Minibinder replacements against a Nocardioides bruguierae DUF2742 protein

The target was a DUF2742 domain-containing protein from Nocardioides bruguierae, possibly a single domain of it. The binder was a 94-residue minibinder.

Target sequence: MTNRTETERHSSLPAGGPGTPDEDDEVVVGPLRLRALRHAGPFWDGEGHLSDDVDVLRAWLGASRGLIEDALAWARAYQDLADDPGPAWRRRHWDQQQVLLRRLADEVSPGIEVEPALDEPPATPW

Starting binder: PLPKSLEGKEDLPLLPLQDKNGNTFLVKVLSEDSSKLMKVRLKNRKEIRKILQDPSLSPEEKAEEIRKFFEERGVEVDVEPLEPGSPAYDYYLQ

Here is the predicted structure of the unmutated complex.
Amino acid sequence: MTNRTETERHSSLPAGGPGTPDEDDEVVVGPLRLRALRHAGPFWDGEGHLSDDVDVLRAWLGASRGLIEDALAWARAYQDLADDPGPAWRRRHWDQQQVLLRRLADEVSPGIEVEPALDEPPATPW
Amino acid sequence: PLPKSLEGKEDLPLLPLQDKNGNTFLVKVLSEDSSKLMKVRLKNRKEIRKILQDPSLSPEEKAEEIRKFFEERGVEVDVEPLEPGSPAYDYYLQ
Repeated sequence: MTNRTETERHSSLPAGGPGTPDEDDEVVVGPLRLRALRHAGPFWDGEGHLSDDVDVLRAWLGASRGLIEDALAWARAYQDLADDPGPAWRRRHWDQQQVLLRRLADEVSPGIEVEPALDEPPATPW
Repeated sequence: PLPKSLEGKEDLPLLPLQDKNGNTFLVKVLSEDSSKLMKVRLKNRKEIRKILQDPSLSPEEKAEEIRKFFEERGVEVDVEPLEPGSPAYDYYLQ
């Protein structure tokens, strides 16, 4: 048994600041999810919404600024819709999600599992 | 429509938390400064998780325990449990 991530509440370790791998605290709990929601940002884990702050997300996920900004823009494109955009738009948005999820899986820190997207675009967001 | 518990608070920062059963808890800071909310969350993820995953607590009880947890640490919040399919859930999570 080698996963000691929960043991260091006494903060006696000399090496790390917040968010370093050596503190053992899990910042992402359970699978990382990328969600398109009308009133919340896209980055979630098993305990809820993480943050929309790019610098926080870079530190927590280990992902590049560009990837994080692309995911936030992806989510904003959904939030900016005034009406149902139709199946072609929904398919393209889902395709973009698939690309983002692959990039996340490649870039996130070890130990973070990225939840796969649905097998098909959501049928009716409205 | 906005739930009555959140009327007048639409622009305040909020943090959706979830338990393993899919219950969502909207934690809404009662001031415009959300930075302390995240600091408390980051320092206390395990303790908040214990509340979220406690099988003896109803969603309403979890919400009150979360509210007390933040209040004890200097962050005044309103905490609302959202059931899937409720108007508040649809408003915030669709």

The site on the target consisted largely of loops. It included an acidic stretch from E23 to E26, the valines V27 to V29, a segment around R33 and H39, and a loop from W44 to D53, with helical V56 and W60 nearby. The starting binder met it with its first strand, first helix and C-terminal end.

The structures and all effects on binding described here were computed, not measured. Each mutant was made from the best design so far, called the reference, and compared with it. Replacements always refer to the binder.

Mutant 1. L42Y, in the first helix, left predicted affinity about the same. Tyrosine rested against target W60 as leucine had, while binder R41 lost its hydrogen bond to the backbone of target L50. The larger ring found no new partner, and the starting design remained the reference.

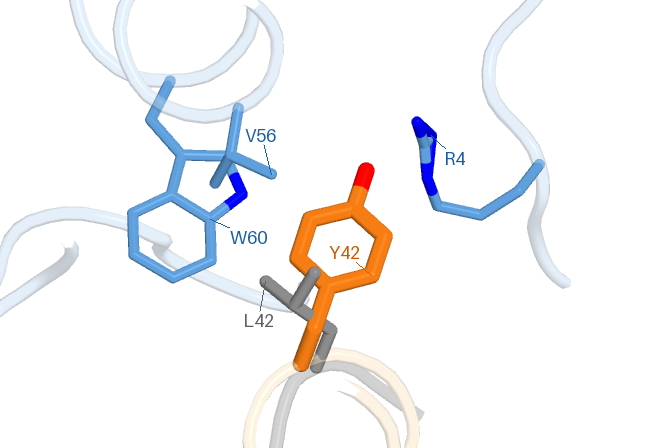
L42Y near target V56 and W60, with the old side chain gray, the new one orange and target residues blue. Only one of the repeated predictions is pictured each time, with dashes for its possible hydrogen bonds; some don't hold up in repeat predictions, and the text doesn't count them.

Mutant 2. With L42F, the predicted effect was neutral. Phenylalanine also lay against target W60. The position apparently had room for an aromatic ring, with or without a hydroxyl, but drew no benefit from one. Leucine was kept.

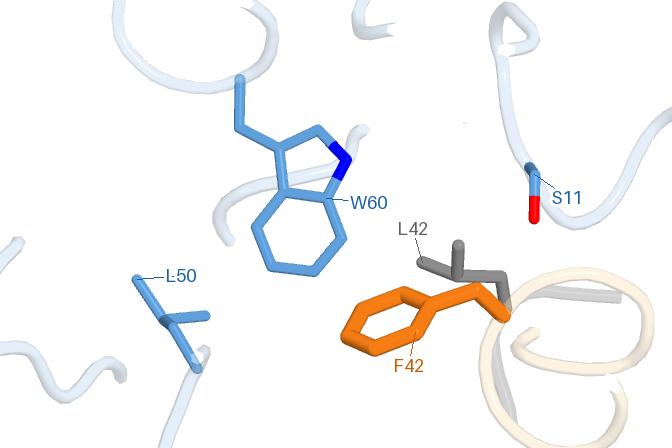
L42F with target L50 and W60.

Mutant 3. R45H, in the same helix, gave a predicted loss. Arginine had formed salt bridges with target D45 and E47 and a hydrogen bond to the backbone of target V27. The mutant could not be placed reliably, so its contacts were unknown. Histidine, shorter and mostly uncharged, was probably a poor match for these acidic partners.

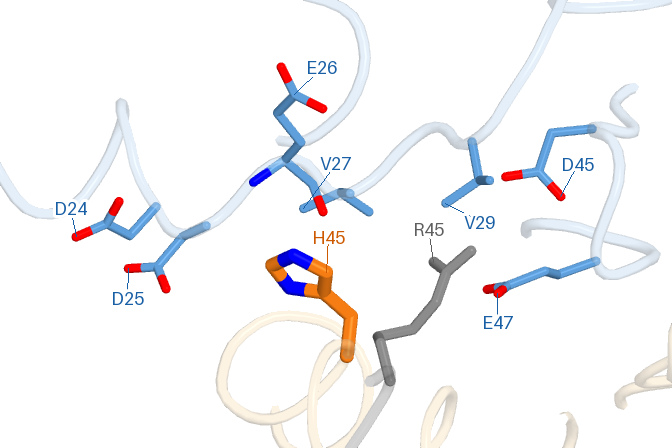
R45H with target V27, D45 and E47.

Mutant 4. R41N and K43G together decreased predicted affinity, and the binding geometry became uncertain. In the first helix, R41 had donated hydrogen bonds to the backbone of target H49 and L50, whereas K43 had no consistent partner. Asparagine has less reach and glycine tends to destabilize helices, so either replacement could have been responsible.

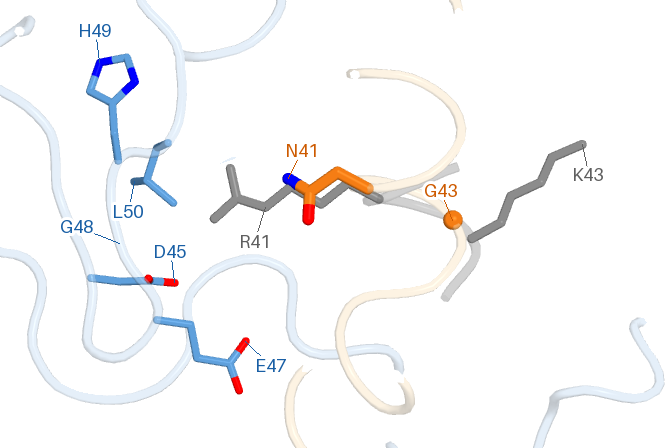
R41N and K43G overlaid on the reference pose, with target H49 and L50.

Mutant 5. Combining Q18Y with K46E made the modelled interaction much weaker, with no dependable placement. Q18, on the first strand, had hydrogen-bonded to target R33, lain against W44 and G48, and paired backbones with E47. Binder K46, in the first helix, had formed a salt bridge with target D25. A bulky ring might have crowded the loop and glutamate might have repelled D25, but the effects could not be separated.

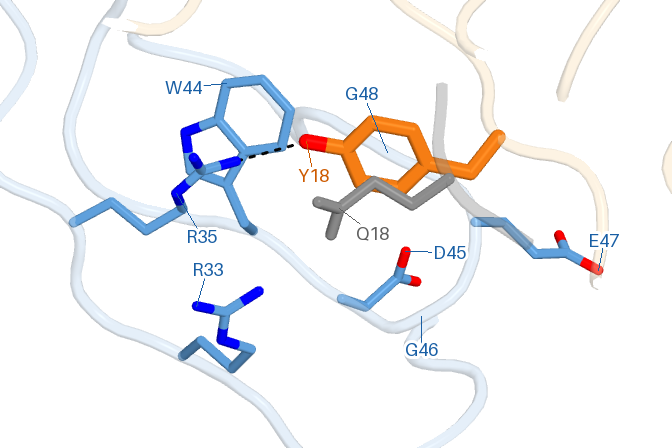
Q18Y with target R33, W44, E47 and G48.

Mutant 6. For R45I, the predicted effect was negative, and the binder's position on the target was unresolved. An isoleucine side chain can neither pair with target D45 and E47 nor donate a hydrogen bond to V27. As with histidine, the loss of a long, positively charged side chain was a likely cause.

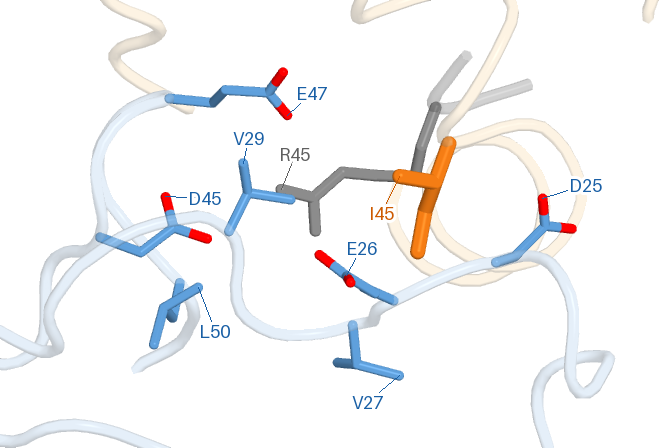
R45I with target V27, D45 and E47.

Mutant 7. Predicted affinity decreased with L52H, further along the first helix. Leucine had only grazed target E47, and histidine pressed against it more fully. The added contact did not explain the loss, and leucine stayed.

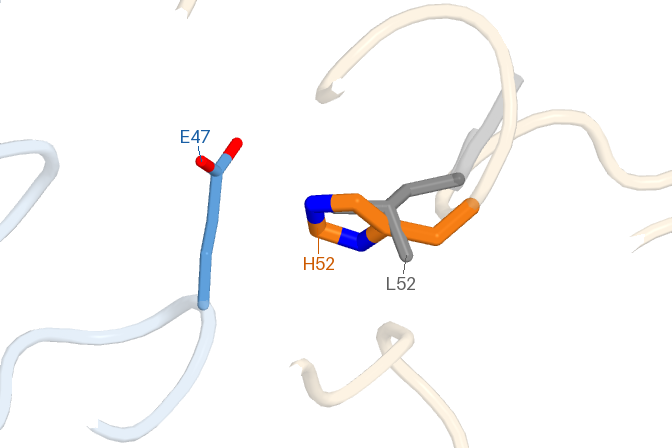
L52H beside target E47, with the old binder overlaid on the new pose.

Mutant 8. Q18K weakened the modelled interaction. Lysine kept the backbone pairing with target E47 and lay against E47 and G48, but lacked the hydrogen bond to R33 and the packing on W44. Binder R49 gained a salt bridge and a hydrogen bond with target E26, while binder R41 and Q94 lost hydrogen bonds to target L50 and R38, respectively. A positive charge may have been unwelcome near target R33.

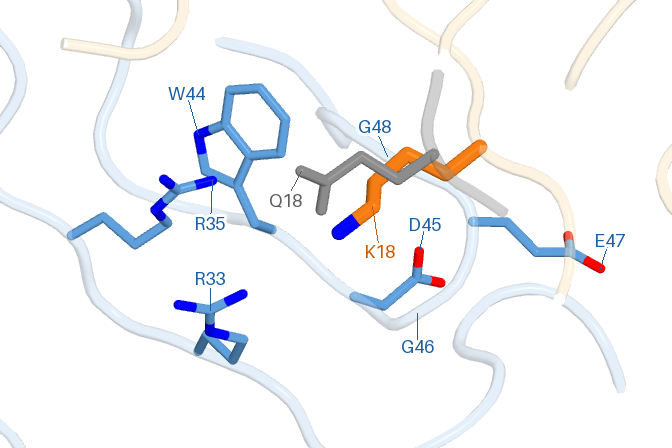
Q18K with target R33, W44, E47 and G48.

Mutant 9. R45K produced a predicted gain and became the reference. Lysine preserved the salt bridges with target D45 and E47 and the hydrogen bond to V27, and also packed against V27 and W60. Binder L42 now touched target V56, and binder R49 reached the backbone of target D24 and E26. Binder R41 lost its bonds to target H49 and L50, and Q94 its bond to target R38. The slimmer side chain may have let the helix settle better without giving up the charge.

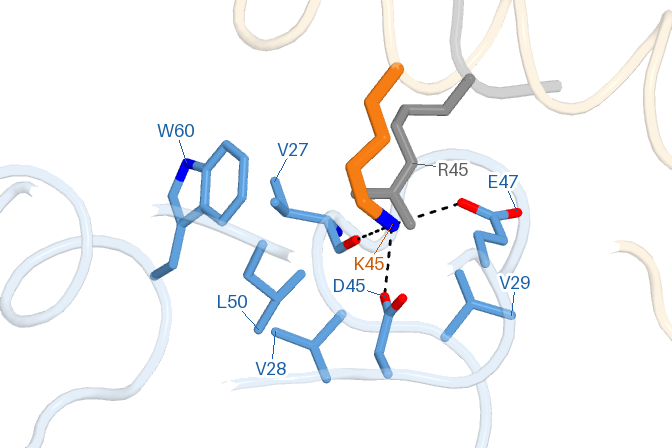
R45K with target V27, D45, E47 and W60.

Mutant 10. The predicted effect of Q18H with L93W was negative. Histidine matched the reference glutamine's contacts with target W44, E47 and G48. Near the C-terminus, however, tryptophan found no stable partner where leucine had rested on target W44. Binder K46 also lost its salt bridge with target D25, and Y92 its contact with target H39. This suggested a cost from L93W, although neither replacement was tested alone.

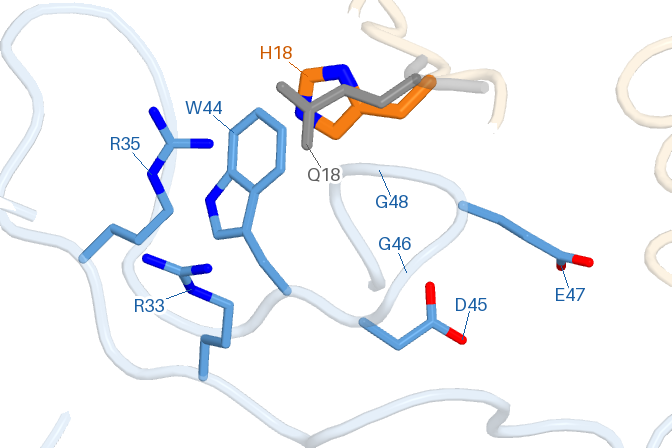
Q18H with target W44, E47 and G48.

Mutant 11. K45L caused a large predicted loss. Leucine merely brushed target E26, V27 and W60, without lysine's salt bridges or hydrogen bond. Binder R41 regained its bonds to target H49 and L50, but Q18, L42 and R49 lost contact with target W44, V56 and D24, respectively. A hydrophobic side chain alone seemed insufficient here.

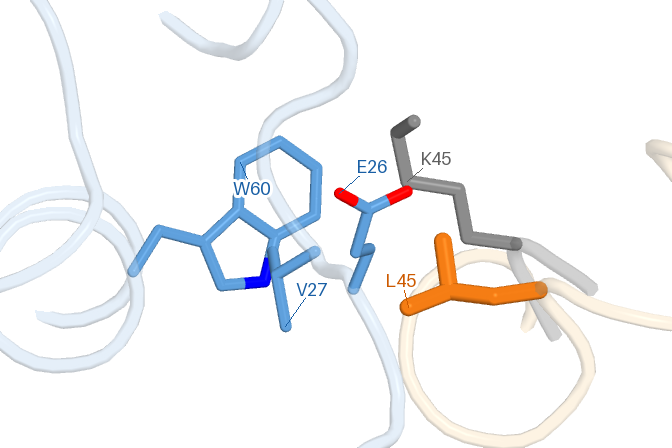
K45L with target E26, V27 and W60, with the old binder overlaid on the new pose.

Mutant 12. With L52I, predicted affinity decreased sharply. Leucine's light touch on target E47 disappeared, as did the packing of binder K45 on target W60. These small changes hardly accounted for so large a loss. Since histidine had also fared badly, leucine may have helped maintain the shape of the binder's helix.

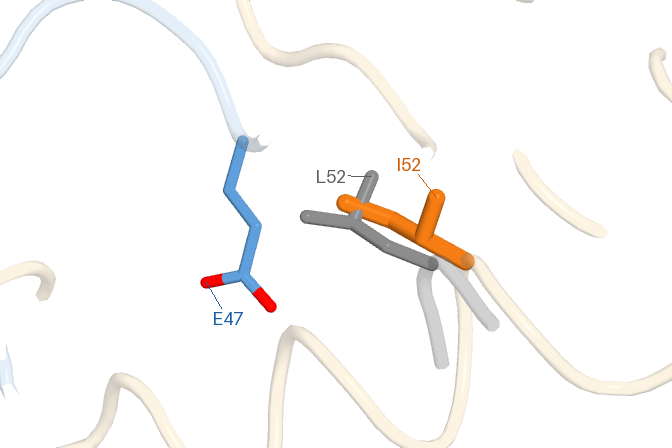
L52I beside target E47.

Mutant 13. The modelled interaction became much weaker with K46Q. Lysine had lain against target D24 and formed a salt bridge with D25, whereas glutamine only skimmed D24. Binder R49 lost its hydrogen bond to D24, though Q94 recovered its backbone pairing with target R38. The acidic stretch appeared to favor a positive charge over a neutral amide.

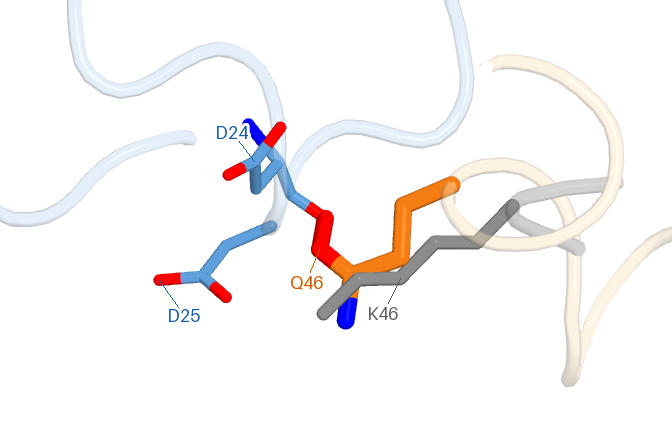
K46Q with target D24 and D25.

Mutant 14. L17Y, on the first strand, had a strongly negative predicted effect and yielded no trustworthy arrangement of the complex. Leucine had made only marginal contact with target E47 and G48. It lay between binder P16 and Q18, both of which paired with the target backbone, so a larger side chain might have disturbed that pairing.

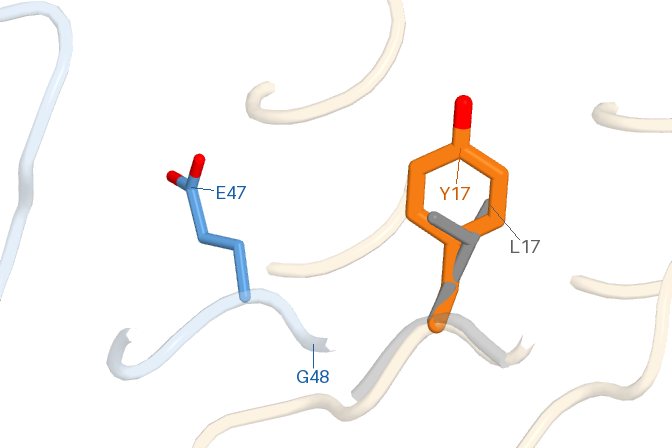
L17Y overlaid on the reference pose, with target E47 and G48.

Mutant 15. K45T together with R49Y greatly decreased predicted affinity and left the placement in doubt. Both removed a positive charge from the first helix. Binder K45 had paired with target D45 and E47. Binder R49 had formed a salt bridge with E47, packed against V29 and hydrogen-bonded to the backbone of D24 and E26. Losing this network was a plausible cause, though each replacement's share was unknown.

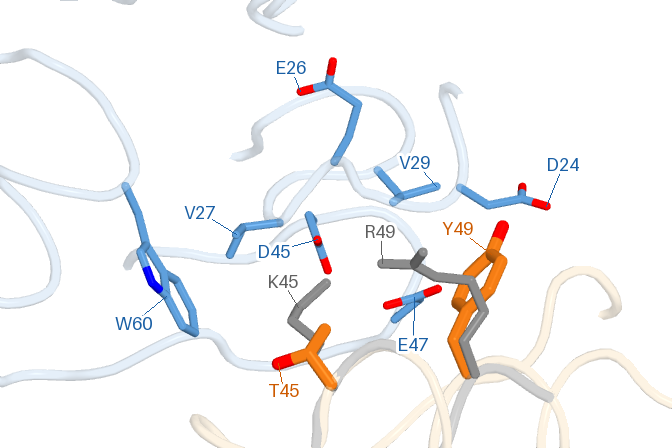
K45T and R49Y overlaid on the reference pose, with target D24, E26, D45 and E47.

Mutant 16. Q18R brought a large predicted loss, and no reliable complex emerged. Glutamine had fitted against target W44, E47 and G48. Together with the lysine result, this suggested that a long, positive side chain did not suit the position, perhaps because target R33 was close.

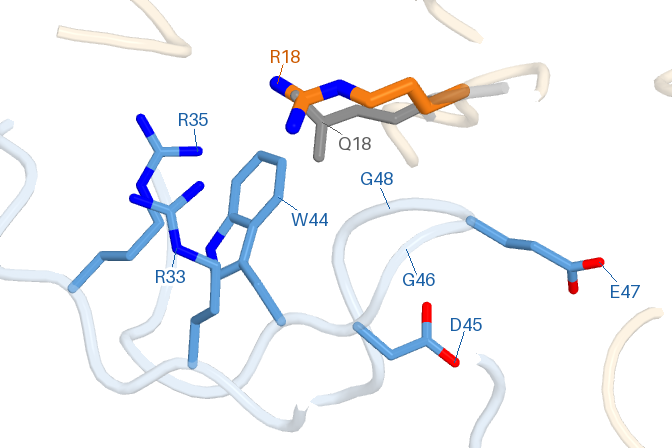
Q18R with target R33, W44, E47 and G48.

Mutant 17. E10I and L12F, in the N-terminal loop, together increased predicted affinity and were carried forward. Neither original residue had a lasting target contact. Isoleucine lightly touched target R76, and phenylalanine target H39. Binder K46 exchanged its salt bridge with target D25 for a hydrogen bond to that residue's backbone, and binder R49 gained one to target V27. Added nonpolar surface may have helped, but these faint contacts explained little, and neither replacement could be credited alone.

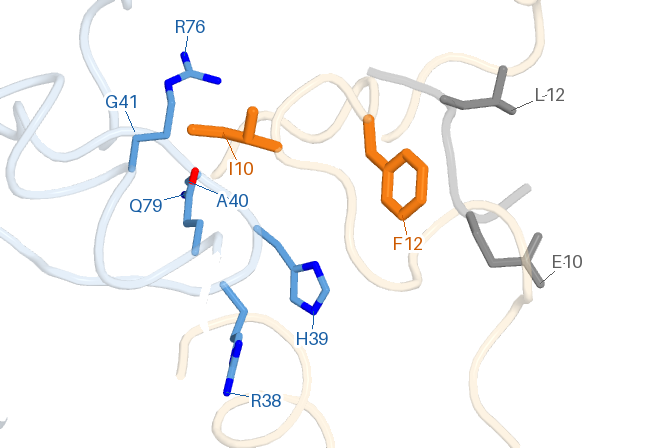
E10I and L12F with target H39 and R76.

Mutant 18. L42E made the modelled interaction stronger and was retained. Glutamate kept leucine's packing on target V56 and W60, and added packing and a hydrogen bond with S51. Binder K45 also came to rest against target L50. Glutamate's carbon chain probably served the nonpolar surface while its carboxylate reached a polar partner that the aromatic replacements had not engaged.

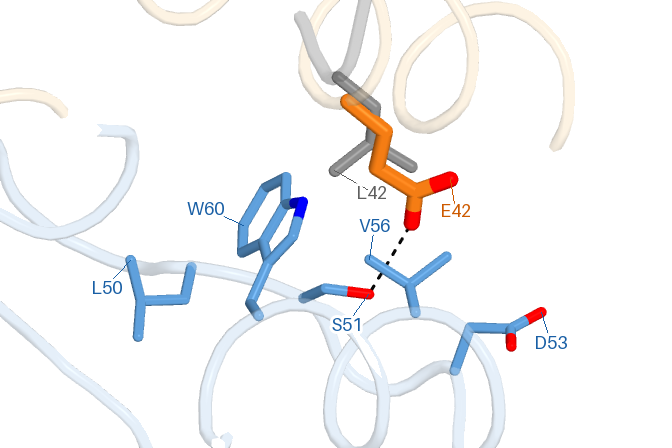
L42E with target S51, V56 and W60.

Mutant 18 was the best design overall, carrying E10I, L12F, L42E and R45K. Its predicted affinity was far higher than that of the starting binder, and its interface was modelled with confidence.

Final binder: PLPKSLEGKIDFPLLPLQDKNGNTFLVKVLSEDSSKLMKVREKNKKEIRKILQDPSLSPEEKAEEIRKFFEERGVEVDVEPLEPGSPAYDYYLQ

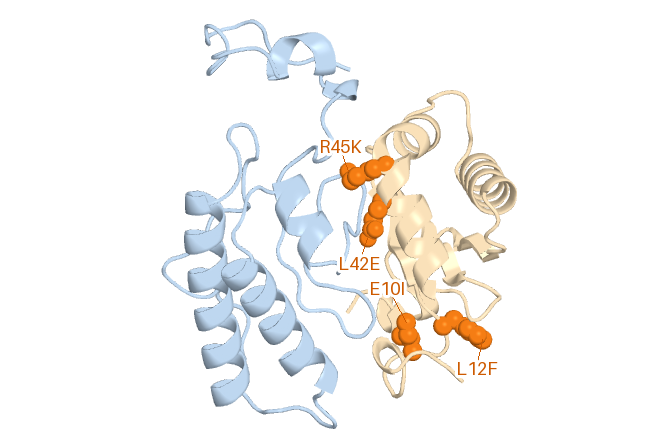
The final complex, with the target pale blue, the binder pale orange and side chains that differ from the start as orange spheres.

The predictions favored a positively charged helix face opposite the target's acidic loops. Binder position 45 did best with lysine, which paired with target D45 and E47 while packing against V27, L50 and W60. Binder K46 and R49 addressed the target stretch from D24 to V27, and binder R41 bonded to the backbone of target E47 and H49. Position 42 tolerated aromatic rings but did best with glutamate, which combined packing with a hydrogen bond to target S51.

On the strand, the predictions favored keeping L17 and Q18, with P16 and Q18 pairing with the backbone of target H49 and E47. At the edges, binder I10, Y91 and Y92 covered target H39, binder L93 rested on target W44, and binder Q94 paired with the backbone of target R38. I10 and F12 were supported only as a pair. The changes to avoid, by these predictions, were loss of the positive charge at binder position 45 or 46, lysine or arginine at 18, tyrosine at 17, and histidine or isoleucine at 52.